The target is an EthD family reductase from a Chloroflexota bacterium.

Target sequence: MVKLVSLMKRKQGLSREDFANWAVKEHSPLGLKFPGVRGYHISVLAPDQPETEFDGVFELWFDDMDSLQKALDSPAGHAARDDAMAHAEKRVHLRTQEHVIKDSH

Starting nanobody, numbered sequentially rather than by an antibody scheme: QVQLVESGGGLVQAGGSLRLSCAASGSLSSIIGMGWYRQAPGKQRELVAAIASDGYASYADSVKGRFTISRDNAKNTVYLQMNSLKPGDTAVYYCNLLLRDGVLETNYWGQGTQVTVSS

Predicted structure:
Amino acid sequence: MVKLVSLMKRKQGLSREDFANWAVKEHSPLGLKFPGVRGYHISVLAPDQPETEFDGVFELWFDDMDSLQKALDSPAGHAARDDAMAHAEKRVHLRTQEHVIKDSH
Amino acid sequence: QVQLVESGGGLVQAGGSLRLSCAASGSLSSIIGMGWYRQAPGKQRELVAAIASDGYASYADSVKGRFTISRDNAKNTVYLQMNSLKPGDTAVYYCNLLLRDGVLETNYWGQGTQVTVSS
Repeated sequence: MVKLVSLMKRKQGLSREDFANWAVKEHSPLGLKFPGVRGYHISVLAPDQPETEFDGVFELWFDDMDSLQKALDSPAGHAARDDAMAHAEKRVHLRTQEHVIKDSH
Repeated sequence: QVQLVESGGGLVQAGGSLRLSCAASGSLSSIIGMGWYRQAPGKQRELVAAIASDGYASYADSVKGRFTISRDNAKNTVYLQMNSLKPGDTAVYYCNLLLRDGVLETNYWGQGTQVTVSS
């Protein structure tokens, strides 16, 4: 499997709490509509984590790089990007091959 | 190092039309999207229309059928044709530019242009 790892920094004027609430409750449904998505995890900063370069980590699993790219280019992919652009000042997209050393489940 | 120049706003009567334009210049990496957002007093900034580098266009439901987004790739310019304008379209309209530099994607915003639709 391959994994899209997206890191986002919240825009000016959002608190970390507002960003986390947006990410989990408002942004996540857009990612669930990605064609071919097999898994989707969102991680937000722990409450005691000092201010840092990114506020959230978004992980989406796909069968292969072609499936990942098709999802990004789909209507759902465009909708998710537009929503992210409204709430983040910057983001990083990493297209990764996953190597499972120990499964969390 | 990145500049966005918006134009075409103004005062118009309901039912009228306006055309907004926004030209991007400066140290432009790969443009992956351009668009228009608007903000009325006391409200949050909302998407109006966006166009991706592959030509895919998105619209808010409230403007579908009335507004058309287009771009001139040679000029790095995005346009918003606004027809059948309503008083509810009154807002400051902001140009948005999304650049990719390697794995980093960064948003840029224009200064905004006022659109006022009188009844």

All structures and outcomes here are computational predictions, not measurements.

## Mutant 1: position 56

Problem: Does Tyr56→Leu, in the nanobody's CDR2 loop, make it stick better in the predictions?

Solution: No, predicted binding gets worse. Tyr56 rests against Pro75 and His78 on a target helix, while the mutant has no reliable docked structure. A flat aromatic ring probably covers those rings better than branched leucine can. The starting design remains the baseline.

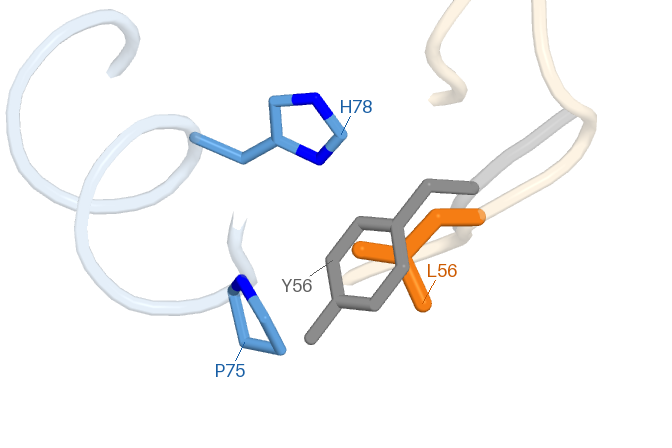
Tyr56→Leu beside target Pro75 and His78, with the old side chain gray, the new one orange and target residues blue. Dashes in these pictures mark polar contacts in a single prediction; the discussion ignores those that don't recur across predictions.

## Mutant 2: positions 50, 98 and 105

Problem: Is the mutant with Ala50→Asp, Leu98→Ile and Glu105→Arg a stronger predicted binder than the baseline?

Solution: No, much weaker, with no dependable pose. In CDR3, Leu98 packs against target Arg81 and Met85, and Glu105 forms a salt bridge with target Arg91. In CDR2, Ala50 grazes target Asp82. Asp50 and Arg105 would each face a like charge, so repulsion is plausible, though no change is isolated.

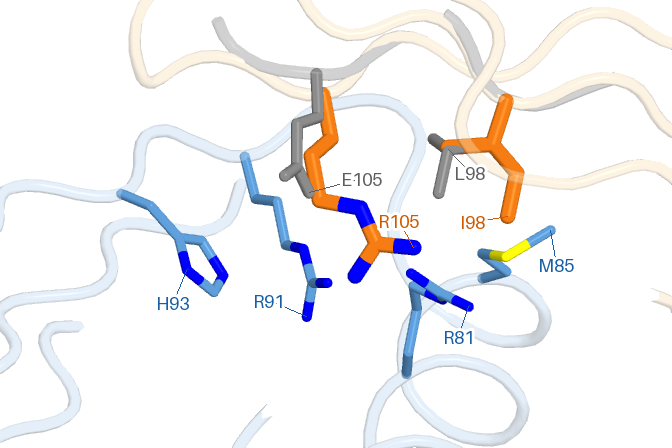
Glu105→Arg and Leu98→Ile, overlaid on the baseline pose near target Arg81, Met85 and Arg91.

## Mutant 3: positions 33 and 107

Problem: Is predicted binding tighter or looser after Gly33→Ser and Asn107→Pro?

Solution: Tighter. In CDR3, Pro107 keeps asparagine's packing on target Met85 but gives up its hydrogen bonds to the target backbone at Met85, Ala88 and Glu89. In CDR1, Ser33 brushes target Arg81, and neighboring Ile32 now packs there. Binder Ser58 loses its hydrogen bond to target Asp82. Reduced loop flexibility may outweigh the lost bonds. Both changes join the baseline.

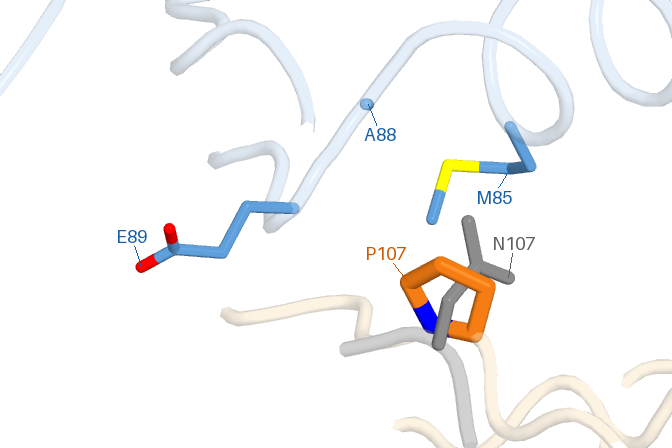
Asn107→Pro beside target Met85, Ala88 and Glu89.

## Mutant 4: position 107

Problem: Going by the predictions, would I regret ordering Pro107→Ser?

Solution: Probably, since modelled binding gets worse. Serine still packs on target Met85, and it adds hydrogen bonds to the target backbone at Met85 and Glu89. Proline's ring restricts the binder's backbone, which may be worth more here than those bonds. Pro107 stays.

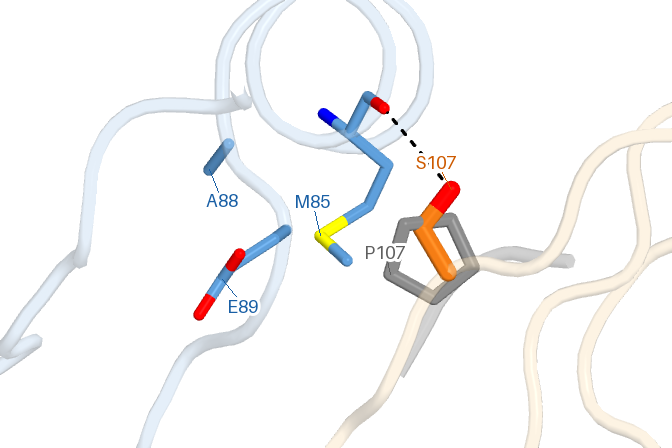
Pro107→Ser beside target Met85, Ala88 and Glu89.

## Mutant 5: positions 32, 58 and 103

Problem: Would Ile32→Trp, Ser58→Thr and Val103→Ile help or hurt the modelled interaction?

Solution: They hurt badly, and the model cannot place the binder confidently. In the baseline, Ile32 leans on target Arg81, and Ser58 skims target His78 and Asp82. Val103 packs against target Val92 and Leu94 while pairing its backbone with His93. Tryptophan is the biggest jump in size and could crowd the interface, but any of these changes might contribute.

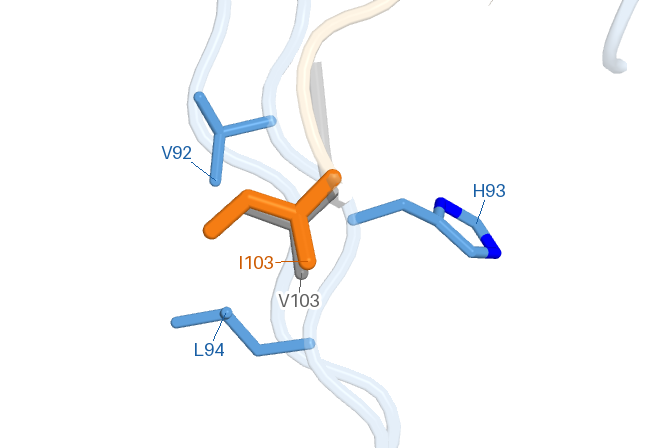
Val103→Ile beside target Val92, His93 and Leu94.

## Mutant 6: positions 52, 58 and 103

Problem: Do Ala52→Thr, Ser58→Tyr and Val103→Ile improve the predicted grip on the target?

Solution: No, they weaken it. Thr52, like alanine, only grazes target His78 and Arg81, and Ile103 keeps valine's contacts. Tyr58 packs on target His78 and Asp82 and hydrogen-bonds to Arg81 and Asp82. Binder Asp54 also no longer sits near the like charge of target Asp73. These contacts look favorable and do not explain the loss.

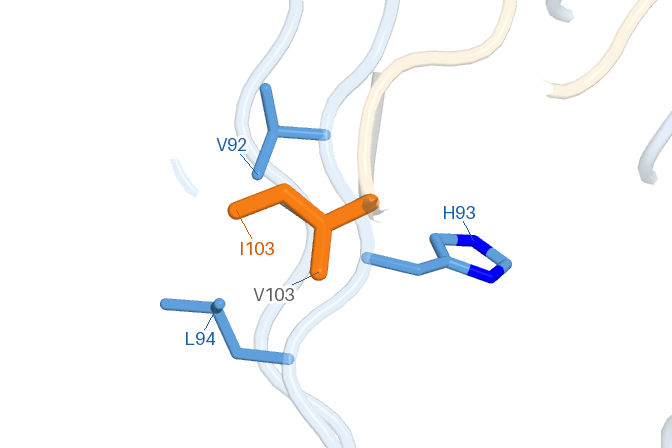
Val103→Ile along the target strand at Val92, His93 and Leu94.

## Mutant 7: positions 56 and 105

Problem: Does the mutant with Tyr56→Val and Glu105→Asp beat the baseline in predicted binding?

Solution: No, it is far weaker. Val56 touches target His78 but loses Pro75, while Asp105 keeps the salt bridge and backbone bond to target Arg91. Binder Arg100 comes near that same positive residue, and Ile32 slips off target Arg81. Losing the tyrosine ring again is a likely factor, though the shorter acid may matter too.

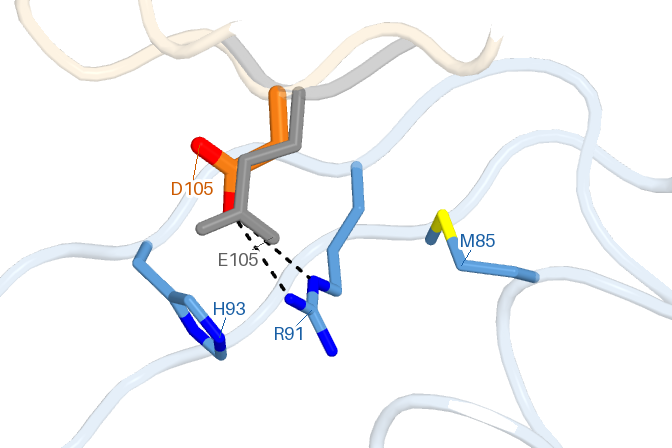
Glu105→Asp near target Met85, Arg91 and His93.

## Mutant 8: position 54

Problem: Does the model expect tighter or looser binding after Asp54→His?

Solution: Much looser. In CDR2, Asp54 lies near target Asp73, an apparently unfavorable pairing. Histidine removes that pairing and both packs against and hydrogen-bonds to target His78. The contacts cannot account for the drop, so Asp54 stays despite its acidic neighbor.

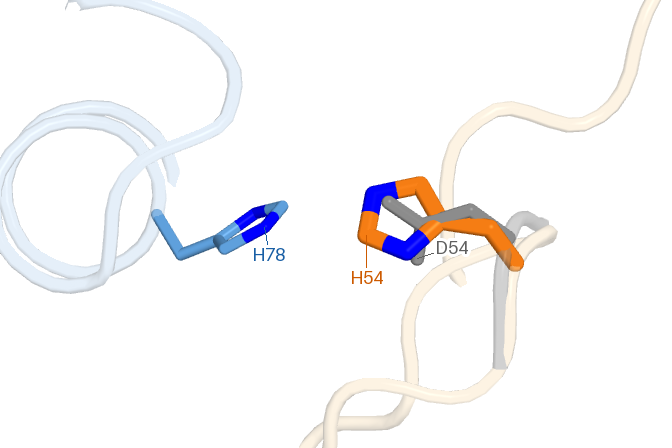
Asp54→His beside target His78.

## Mutant 9: position 106

Problem: Is Thr106→Met an order I'd regret, judging by predicted binding?

Solution: Not really, as predicted binding is about the same. Both side chains make only glancing contact with target Met85, Glu89 and Lys90. The longer, oilier methionine apparently finds nothing more to grip from this CDR3 position. The baseline keeps Thr106.

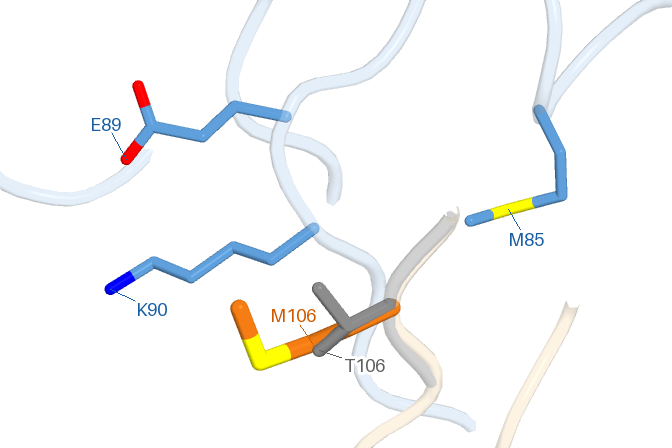
Thr106→Met near target Met85, Glu89 and Lys90.

## Mutant 10: positions 105 and 106

Problem: Are Glu105→Asp and Thr106→Asn expected to help or hurt?

Solution: They hurt greatly in the prediction, leaving no trustworthy pose. Glu105 holds target Arg91 through both backbone and charge, whereas Thr106 hardly meets the target. Aspartate kept those bonds in mutant 7, so reach alone is a doubtful explanation. Aspartate and asparagine both form strands poorly, and together they may unsettle this extended stretch.

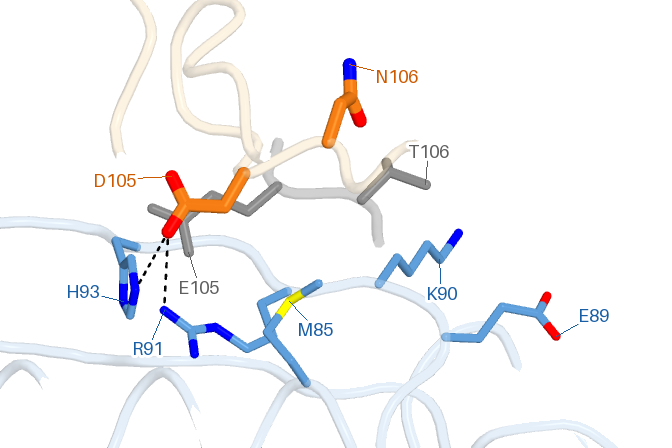
Glu105→Asp and Thr106→Asn near target Glu89, Lys90, Arg91 and His93.

## Mutant 11: position 98

Problem: Does Leu98→Ala make the nanobody stick better in the model?

Solution: Yes, predicted binding improves. Leucine packs against target Arg81 and Met85, while alanine keeps only Met85. The smaller side chain may let CDR3 settle more comfortably against the helix, although the contacts do not show this directly. Ala98 enters the baseline.

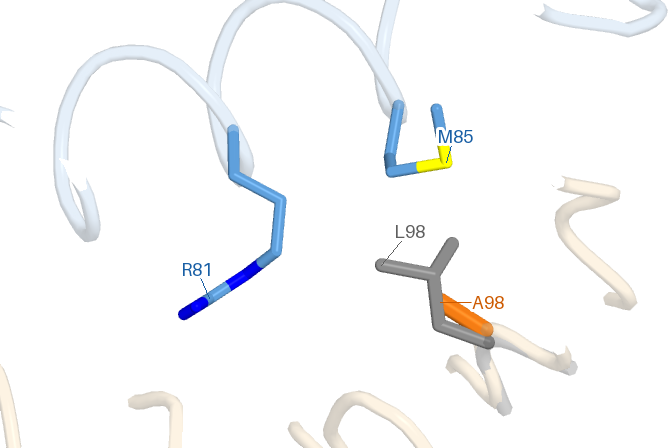
Leu98→Ala beside target Arg81 and Met85.

## Mutant 12: positions 33 and 50

Problem: Is the mutant with Ser33→Gly and Ala50→Asn predicted to bind more strongly than the baseline?

Solution: No, about equally. Gly33 gives up serine's light touch on target Arg81 and Asp82, while Asn50 packs against Asp82 and hydrogen-bonds to it. A neutral amide suits that acid, but the changes may cancel or may each matter little. Neither is kept.

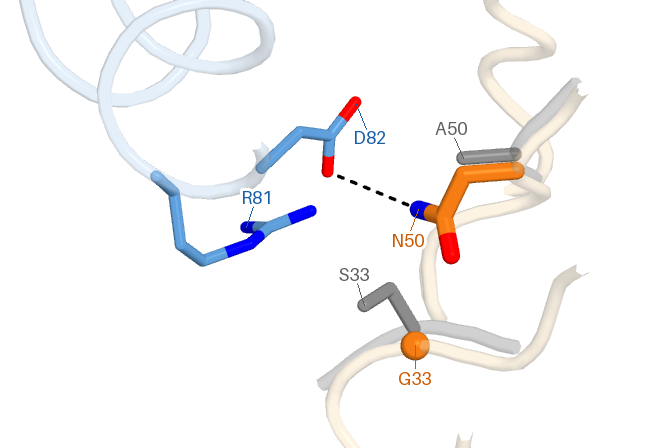
Ala50→Asn and Ser33→Gly near target Arg81 and Asp82.

## Mutant 13: positions 54, 105 and 107

Problem: Tighter or looser predicted binding after Asp54→Thr, Glu105→Gln and Pro107→Met?

Solution: Far looser. Thr54 sheds the charge near target Asp73 and just brushes His78. Gln105 still hydrogen-bonds to target Arg91 but loses the salt bridge and the packing on His93. Met107 reaches across target Met85, Lys90 and Arg91 and forms a backbone bond with Glu89. The lost charge pair and proline are both plausible costs, but they cannot be separated from the change at 54.

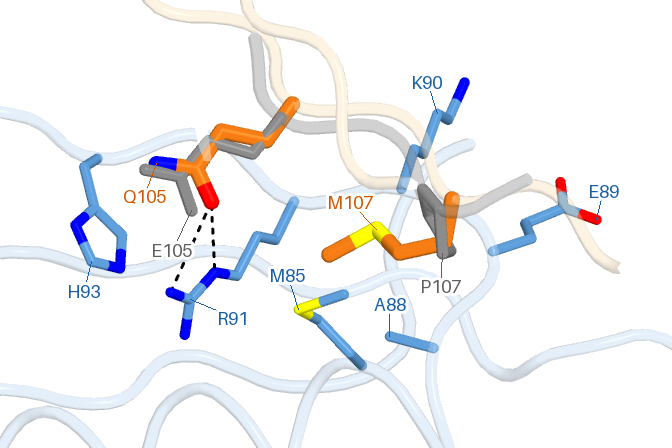
Glu105→Gln and Pro107→Met near target Met85, Glu89, Arg91 and His93.

## Mutant 14: position 107

Problem: Would the predictions make me regret ordering Pro107→Asn?

Solution: Probably, because computed binding falls sharply. The original asparagine recovers its hydrogen bonds to the target backbone at Met85, Ala88 and Glu89, though it lacks proline's packing on Glu89. Binder Leu47 and Ser58 also regain contact with target Asp82. As with serine, extra bonds do not make up for proline, which suggests its shape and stiffness drove much of mutant 3's gain.

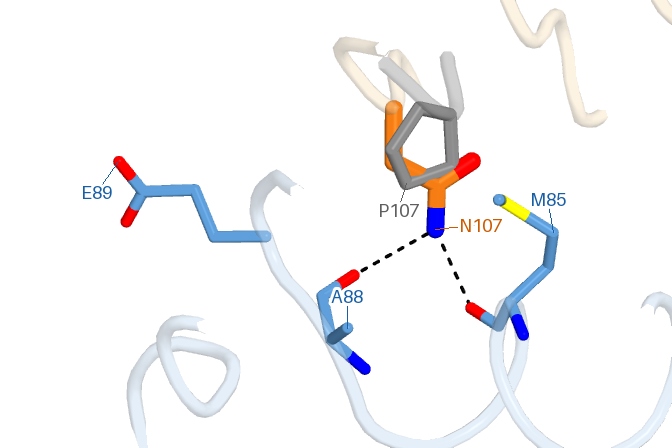
Pro107→Asn beside target Met85, Ala88 and Glu89.

## Mutant 15: positions 33 and 56

Problem: Would Ser33→His and Tyr56→Ile help or hurt predicted binding?

Solution: They hurt considerably. His33 gains hydrogen bonds to target Arg81 and Asp82 and packs on Asp82 and Met85. Ile56, however, loses target Pro75 and His78 and makes no lasting contact. Elsewhere, binder Glu105 stops packing on target Arg91 and gains a hydrogen bond to His93. The result fits a need for tyrosine at 56, though histidine's own effect is unknown.

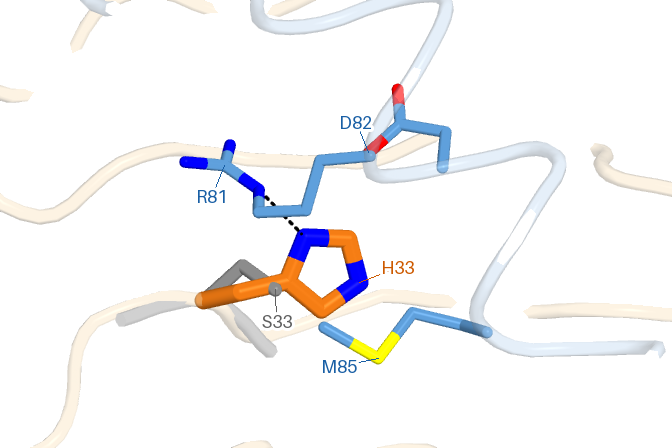
Ser33→His beside target Arg81, Asp82 and Met85.

## Mutant 16: positions 104 and 105

Problem: Do Leu104→Ser and Glu105→Arg give a better predicted hold on the target?

Solution: No, a much worse one, and the docking becomes uncertain. In the baseline, Leu104 lies against target Lys90, and Glu105 pairs with Arg91 and packs on His93. Serine offers little surface for lysine's hydrocarbon stem, and arginine would turn attraction into repulsion. Either could undermine this part of CDR3.

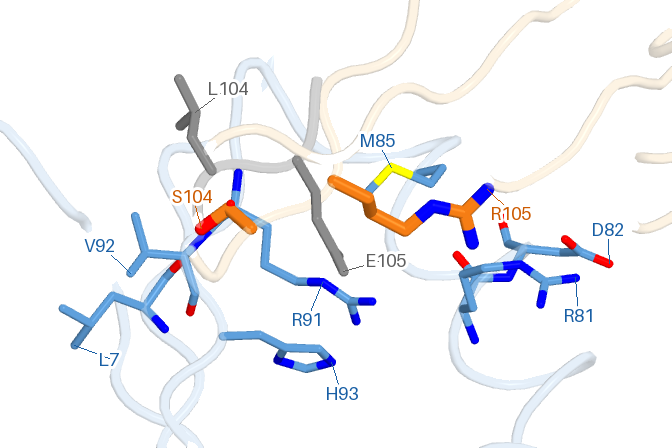
Glu105→Arg and Leu104→Ser, overlaid on the baseline pose near target Arg91, Val92 and His93.

## Mutant 17: positions 32, 57 and 58

Problem: Is the mutant with Ile32→Val, Ala57→Leu and Ser58→Asn a stronger binder in the model?

Solution: Yes, it is predicted to be stronger. Asn58 hydrogen-bonds to target Asp82, which serine only skimmed. Val32 grazes target Arg81 as isoleucine did, and position 57 still makes no steady contact. Binder Leu47 gains packing on target Asp82 and Glu105 on Met85, although framework Arg45 nears the like charge of target Lys11. The amide is an appealing explanation, but the credit belongs to the set, and all three join the baseline.

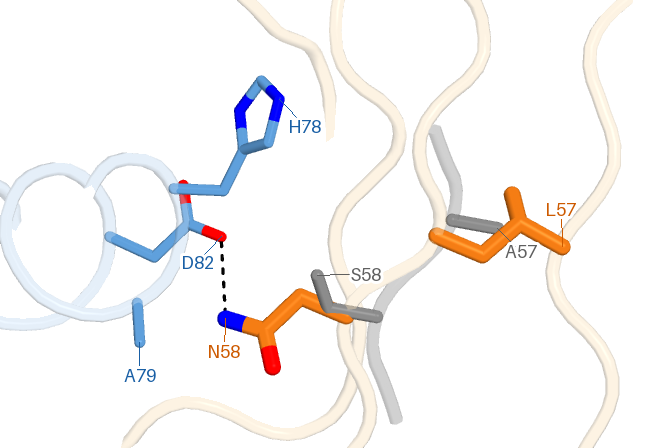
Ser58→Asn and Ala57→Leu near target His78, Ala79 and Asp82.

## Mutant 18: positions 104 and 105

Problem: Is modelled binding tighter or looser with Leu104→Ile and Glu105→Ser?

Solution: Looser. Ile104 only skims target Lys90, where leucine packed. Ser105 keeps the backbone bond to target Arg91 but loses the salt bridge and the packing on Met85 and His93. Backbone pairing alone seems insufficient without the side chains that support it. The baseline stands.

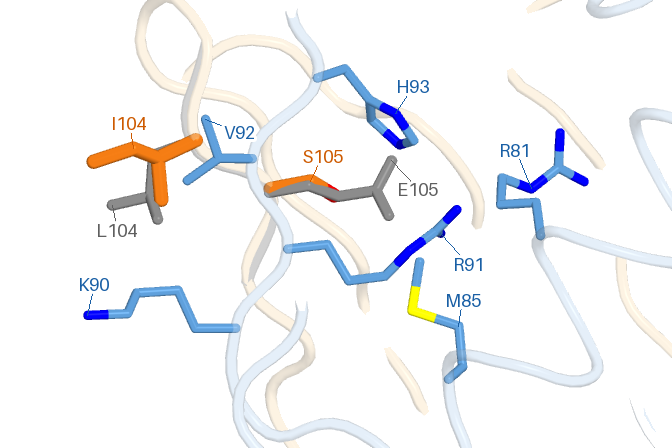
Glu105→Ser and Leu104→Ile near target Met85, Lys90, Arg91 and His93.

## Mutant 19: positions 32, 100 and 107

Problem: On predicted binding, would I regret ordering Val32→Tyr, Arg100→Tyr and Pro107→Phe?

Solution: Probably, as expected binding is far worse. Tyr32 packs on target Arg81, Tyr100 on target His93, and Phe107 spreads over target Met85 and Ala88 through Arg91. Meanwhile, binder Val103 loses its packing on target Val92 and Leu94, and Glu105 comes off Met85. The added bulk or the missing proline may shift CDR3 away from its established contacts.

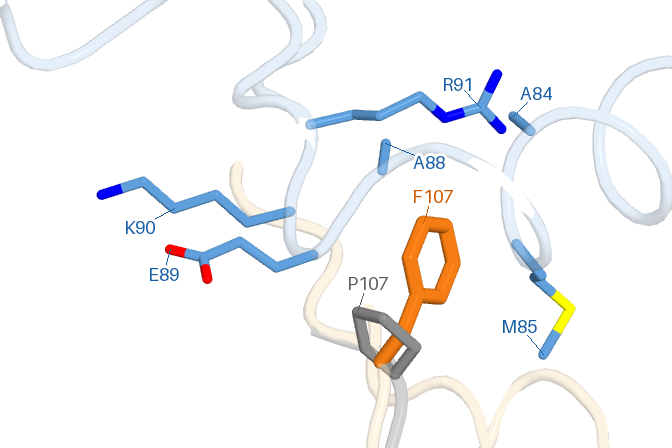
Pro107→Phe near target Met85, Ala88, Glu89, Lys90 and Arg91.

## What this target wants

The best design is mutant 17, which carries Ile32→Val, Gly33→Ser, Ala57→Leu, Ser58→Asn, Leu98→Ala and Asn107→Pro. It is predicted to bind far better than the start, with a confidently modelled interface.

Final sequence: QVQLVESGGGLVQAGGSLRLSCAASGSLSSIVSMGWYRQAPGKQRELVAAIASDGYLNYADSVKGRFTISRDNAKNTVYLQMNSLKPGDTAVYYCNLALRDGVLETPYWGQGTQVTVSS

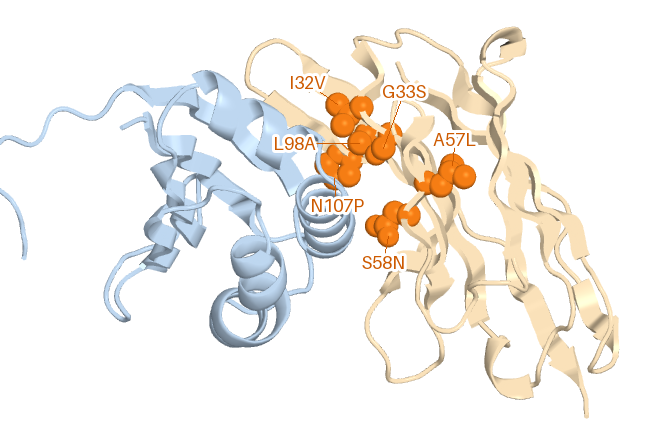
The final complex, with the target pale blue, the binder pale orange and side chains that differ from the start as orange spheres.

Along the target's strand, the predictions favor a CDR3 that pairs backbones and adds matching side chains. Val103 covers target Val92 and Leu94, Leu104 rests on Lys90, and Glu105 supplies a negative charge for Arg91. Every mutant replacing Glu105 fares worse, though each carries other changes too.

Around target Met85, they favor compact nonpolar residues: alanine at binder position 98 and proline at 107, both supported by single changes. Framework Tyr37 and Trp109 also cover target Met85 and Ala86, but are untested.

Further along that helix, they favor the aromatic Tyr56 against target Pro75 and His78, and Asp54, which hydrogen-bonds to His78 in the final model. Target Asp82 takes a hydrogen bond from the neutral Asn58 and packing from Leu47.

The predictions argue against aliphatic replacements for Tyr56, histidine at 54 and giving up Pro107. More tentatively, they disfavor placing like charges opposite target Asp82 or Arg91. Adding bulk or hydrogen bonds just to gain contacts often leaves predicted binding worse.